Scientist: The target is streptomycin 6-kinase: MSSSDHIHVPDGLAESYSRSGGEEGRAWIAGLPALVARCVDRWELKRDGGVRSGEASLVVPVLRADGTRAALKLQMPREETTAALIGLRAWGGDGMVRLLDHDEESSTMLLERLDGSRTLASVEDDDEAMGVLAGLLNRLHSVPAPPGLRGLGEIAGAMVEEVPSAVDSLADPEDRSRLRGWASAVAELVGEPGDRVLHWDLHYENVLAAEREPWLAIDPEPLVGDPGFDLWPALDTGWERIEATGDARRVVRRRFDLLTESLELDRGRAAGWTLARLLQNTLWDIEDGLTAIAPSQIAVAEALAKP

The starting minibinder, 77 residues long, is: MDDKRFFRLMFEYYRQKDEYKRTGDEDEFRRYLRSHNGQILIALFANYLSDNRDREDDDEYLSVRAALEFMLRIVDS

Where does it sit?

Colleague: Its first helix spans an acidic site that includes target Glu55, Asp201, Glu221, Asp285 and Asp288, and rests aromatic side chains on the target helix around Ser16. Its third helix lies near target Asp288 and Leu290. All structures here are predicted, and the outcomes are computed from their interfaces rather than measured.

Scientist: The first step is F45M with N47D. Binder Phe45 rests against target Arg19, and Asn47 hydrogen-bonds to the backbone of target Asp288. What happens?

Colleague: Predicted affinity falls, so the start remains the baseline. No reliable pose emerges, but an aspartate beside target Asp288 could be repelled.

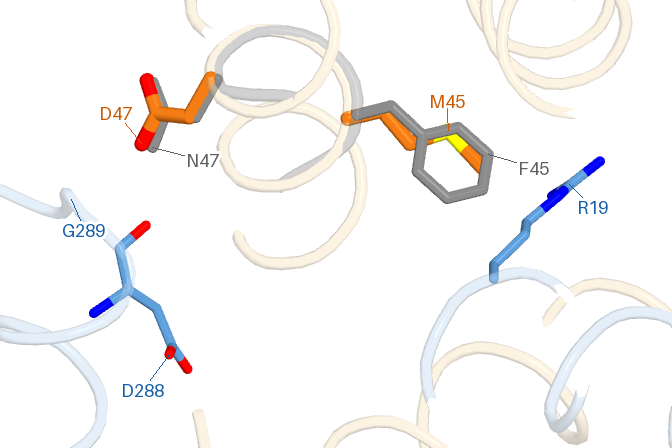
F45M and N47D overlaid on the earlier pose near target Arg19 and Asp288, with old side chains gray, new ones orange and target residues blue. Here and below, any dashes link polar atoms that lie close in one sampled model; the text counts only contacts that most of the models share.

Scientist: What about R8W with Y14R? Binder Arg8 forms salt bridges with target Glu55 and Asp201, while Tyr14 touches target Gly12 and Glu15.

Colleague: The modelled interaction gets weaker, and neither change stays. The binder's placement is uncertain, though tryptophan cannot replace those salt bridges.

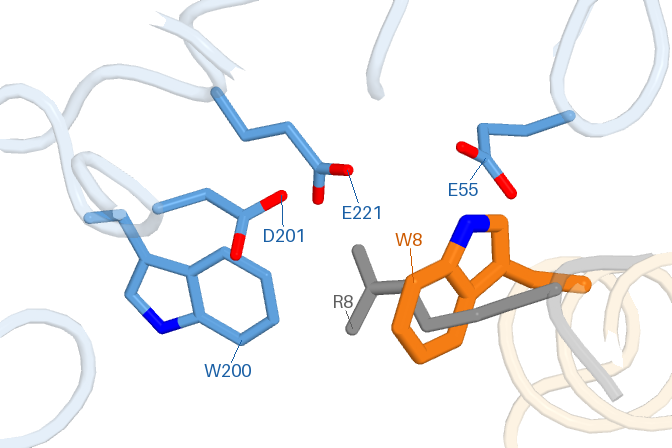
R8W with target Glu55, Trp200, Asp201 and Glu221.

Scientist: And R5W with F6H? Binder Arg5 lies against target Trp284 and pairs with Asp285 and Asp288; binder Phe6 contacts target Ser16, Arg19 and Ser20.

Colleague: Predicted affinity is lower, so the baseline stands. The new contacts are unclear, but removing a positive charge beside two aspartates is a plausible cost.

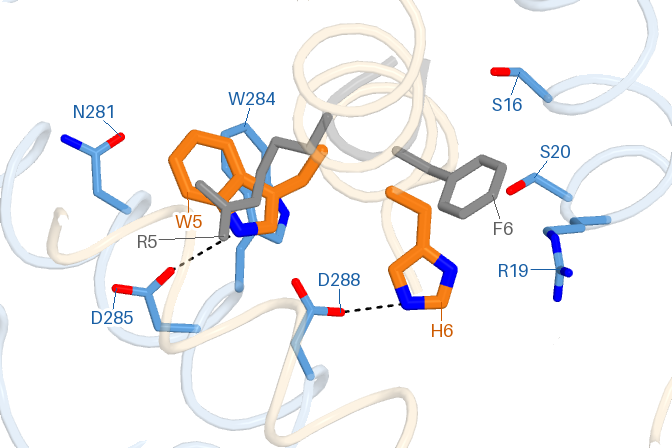
R5W and F6H with target Ser16, Arg19, Trp284, Asp285 and Asp288.

Scientist: M1Y with R5L replaces that arginine again, along with binder Met1, which touches target Asp288 and hydrogen-bonds through its backbone to target Glu287.

Colleague: This is expected to be a weaker binder and is dropped. It has no dependable pose. Leucine, like tryptophan, is uncharged, which again suggests that binder Arg5's charge matters.

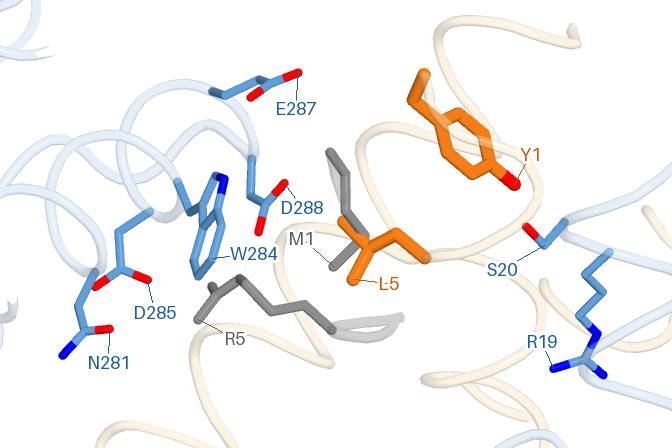
M1Y and R5L overlaid on the earlier pose near target Trp284, Asp285, Glu287 and Asp288.

Scientist: Suppose K4R accompanies R8W. Binder Lys4 pairs with target Glu221, and Arg8 with target Glu55 and Asp201.

Colleague: Predicted affinity falls and the baseline holds. The pose is unresolved. Both steps containing R8W lose ground, pointing to the missing salt bridges, although neither isolates that change.

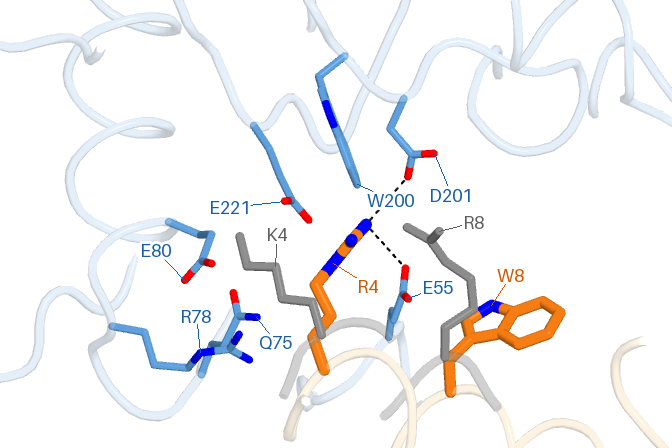
K4R and R8W with target Glu55, Glu80, Asp201 and Glu221.

Scientist: How about M1L with D3I? Binder Met1 contacts target Glu287 and Asp288, and binder Asp3 hydrogen-bonds to target Ser20.

Colleague: The pair makes the modelled interaction weaker and is discarded. Isoleucine's side chain cannot hydrogen-bond, but without a trustworthy pose that explanation is tentative.

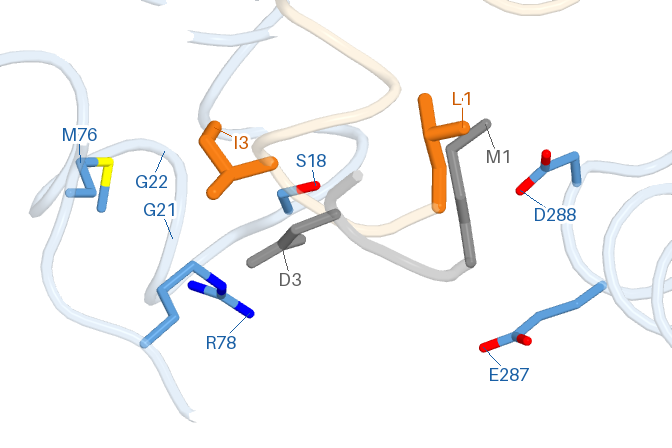
M1L and D3I with target Ser18, Arg78, Glu287 and Asp288.

Scientist: Next is K4R with H36P. Binder Lys4 pairs with target Glu221; binder His36 hydrogen-bonds to target Asp285 and touches Ala294.

Colleague: Predicted affinity is lower, and neither is kept. The binder cannot be placed reliably. Proline removes the hydrogen-bonding side chain and may distort the third helix.

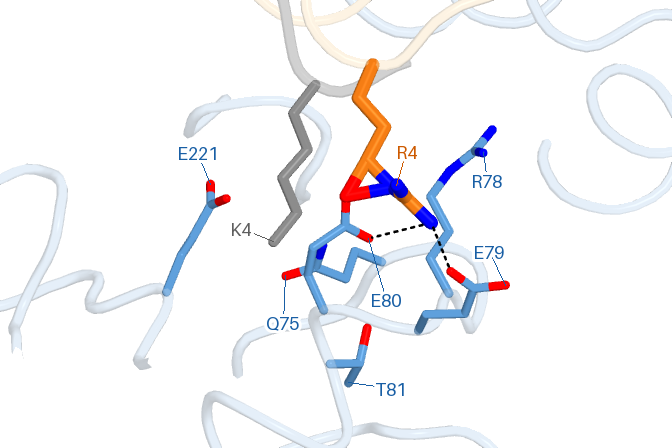
K4R with target Arg78, Glu80 and Glu221.

Scientist: What about D2K with E60L? Binder Asp2 touches target Trp284 and sits near the similarly charged Glu80. Binder Glu60 forms a salt bridge with target Arg26.

Colleague: Predicted affinity rises sharply, making this the baseline. Binder Lys2 still touches target Trp284 and now pairs with Glu287 and Asp288. Binder Leu60 settles against target Glu15, Ser18 and Arg19. Binder Lys4 also trades its salt bridge to target Glu221 for contacts with Asp201 and Asp219. A positive charge probably suits this acidic patch, though the leucine's packing may contribute too.

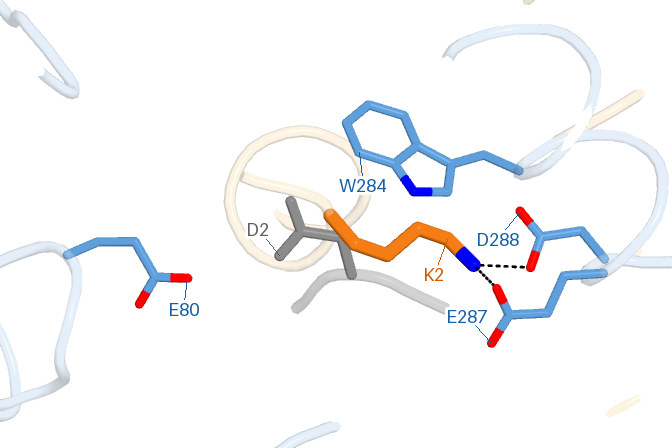
D2K with target Glu80, Trp284, Glu287 and Asp288.

Scientist: From there, take Y48L with R55Q. Binder Tyr48 leans on target Arg19, while Arg55 sits near another positive charge, target Arg26.

Colleague: The modelled interaction gets weaker, so both are dropped. Binder Leu48 only grazes target Arg19, and binder Gln55 makes no consistent contact. Losing the ring's broad surface may outweigh any relief from repulsion.

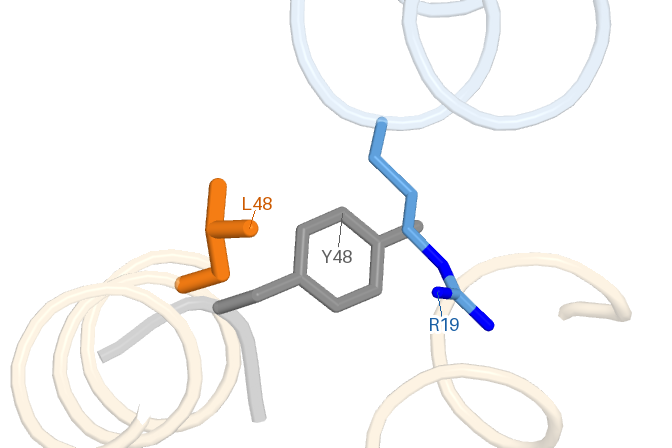
Y48L with target Arg19.

Scientist: And I40R with L44K? Binder Ile40 touches target Leu290; binder Leu44 touches target Asp288 and makes a backbone hydrogen bond to target Arg19.

Colleague: Predicted affinity is much lower, and the baseline stays. Binder Arg40 and Lys44 gain salt bridges to target Asp285 and Asp288, respectively. However, the binder shifts, and its Met1 loses the baseline's contacts with target Glu80, Trp200 and Trp284. The new charge pairs seem to come at the expense of the wider fit.

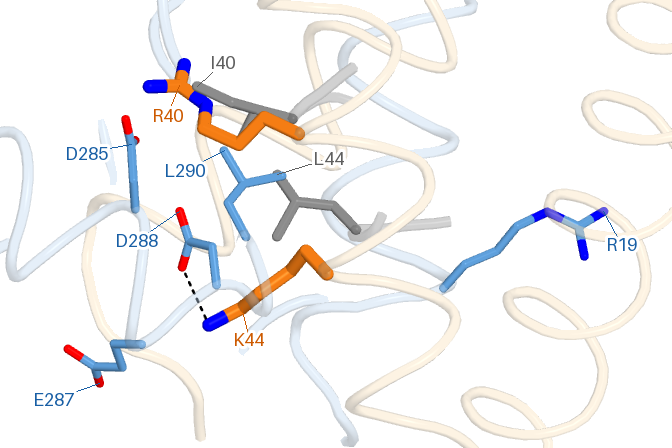
I40R and L44K with target Asp285, Asp288 and Leu290.

Scientist: Consider F7W with L44Y. Binder Phe7 lies against target Ser16, Tyr17, Glu55 and Ala56, and binder Leu44 contacts target Arg19 and Asp288.

Colleague: That is expected to be a weaker binder and is not carried forward. Binder Trp7 gains target Ser20 but loses Glu55, while binder Tyr44 scarcely meets target Asp288. The larger side chains may fit less well.

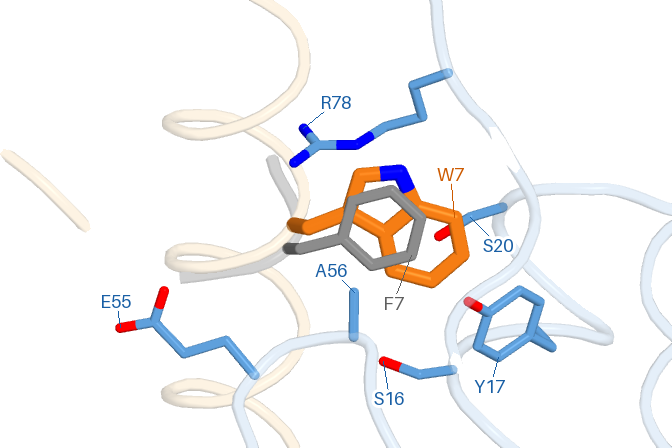
F7W with target Ser16, Tyr17, Ser20, Glu55 and Ala56.

Scientist: What does M1D with F7Y do? Binder Phe7 has those same contacts. Binder Met1 now nestles against target Trp200, Leu223 and Trp284, with backbone hydrogen bonds to target Glu80 and Glu221.

Colleague: Predicted affinity falls steeply, leaving the baseline in place. Binder Asp1 pairs with target Arg78 but gives up the hydrophobic contacts and sits near target Glu80 and Glu221, which probably repel it. Binder Tyr7 hydrogen-bonds to target Ser20 but, like tryptophan, loses target Glu55.

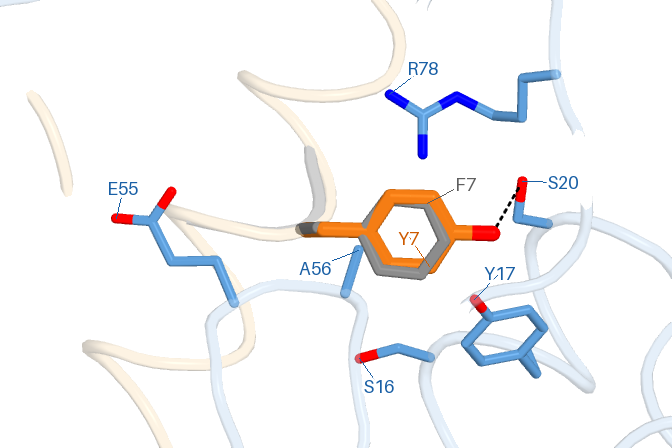
F7Y with target Ser16, Tyr17, Ser20, Glu55 and Ala56.

Scientist: How about I40M with A43S? Binder Ile40 touches target Leu290, and Ala43 just brushes target Asp288 and Leu290.

Colleague: The modelled interaction gets much weaker; neither stays. Binder Met40 still touches target Leu290, and Ser43 hydrogen-bonds to target Asp288's backbone. Binder His36 loses its hydrogen bond to target Asp285, which may matter, but the contacts hardly explain so large a drop.

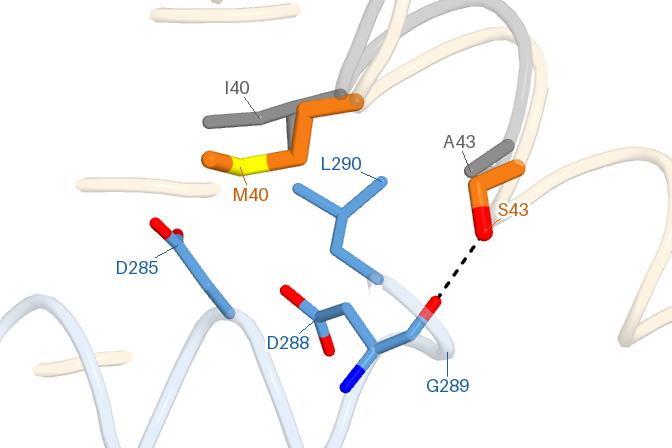
I40M and A43S with target Asp285, Asp288 and Leu290.

Scientist: Next is K17R with D59E. Neither binder residue touches the target consistently.

Colleague: Predicted affinity is higher, and both join the baseline. Neither replacement makes a lasting contact either. Elsewhere, binder Asp3 gains packing against target Arg78, and binder Val64 against target Arg19, while binder Met10 loses target Glu15 and Ser16. The contacts offer no clear explanation.

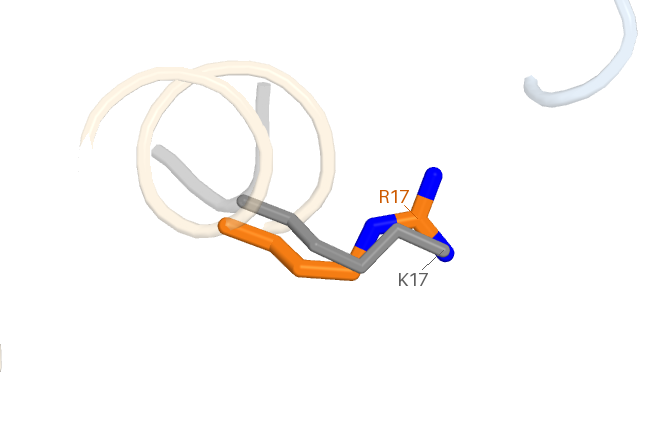
K17R, with no target residue near enough to draw.

Scientist: And K2D with Q39R? Binder Lys2 touches target Trp284 and pairs with Glu287 and Asp288; binder Gln39 grazes target Leu290.

Colleague: Predicted affinity falls a long way, so both are discarded. No reliable pose emerges. Restoring aspartate probably turns attraction into repulsion, consistent with the earlier gain, though Q39R could also contribute.

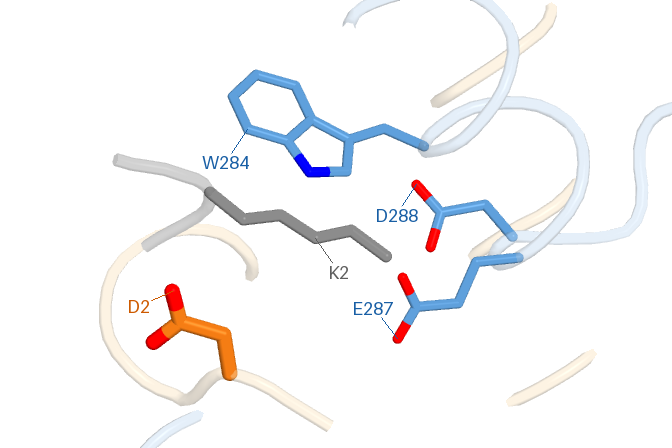
K2D overlaid on the earlier pose near target Trp284, Glu287 and Asp288.

Scientist: Which design comes out best?

Colleague: The one carrying D2K, K17R, D59E and E60L. Its interface is confidently modelled, and it is expected to be a much stronger binder than the start: MKDKRFFRLMFEYYRQRDEYKRTGDEDEFRRYLRSHNGQILIALFANYLSDNRDREDDELYLSVRAALEFMLRIVDS

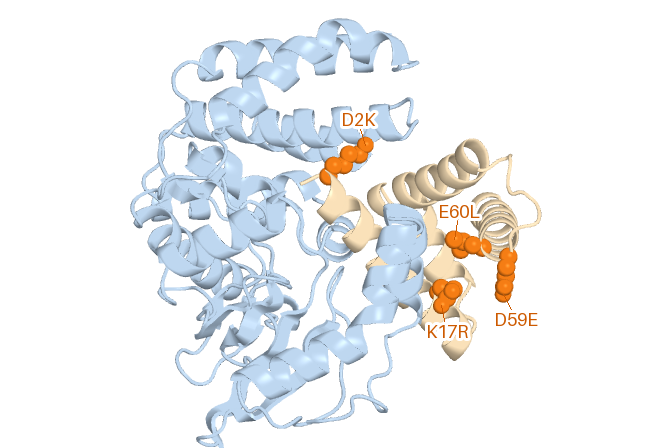
The final complex, with the target pale blue, the binder pale orange and side chains that differ from the start as orange spheres.

Scientist: So what does this target want from a binder?

Colleague: The changes came in pairs, so individual roles are inferred. The predictions favor positive side chains on the binder's first helix: Lys2 for target Glu287 and Asp288, Lys4 for target Asp201 and Asp219, Arg5 for target Asp285 and Asp288, and Arg8 for target Glu55 and Asp201.

They also favor well-fitted packing, with binder Met1 against target Trp200, Leu223 and Trp284, and binder Phe7 between target Tyr17 and Glu55. Binder Phe45, Tyr48 and Leu60 give target Arg19 an aromatic and hydrophobic surface, while binder His36 and Asn47 supply hydrogen bonds.

The predictions argue against acidic residues at binder positions 1 and 2, uncharged replacements at 5 and 8, and larger aromatics at 7. They also favor keeping binder Ile40 and Leu44, since positive charges there make new salt bridges yet give a much weaker modelled interaction.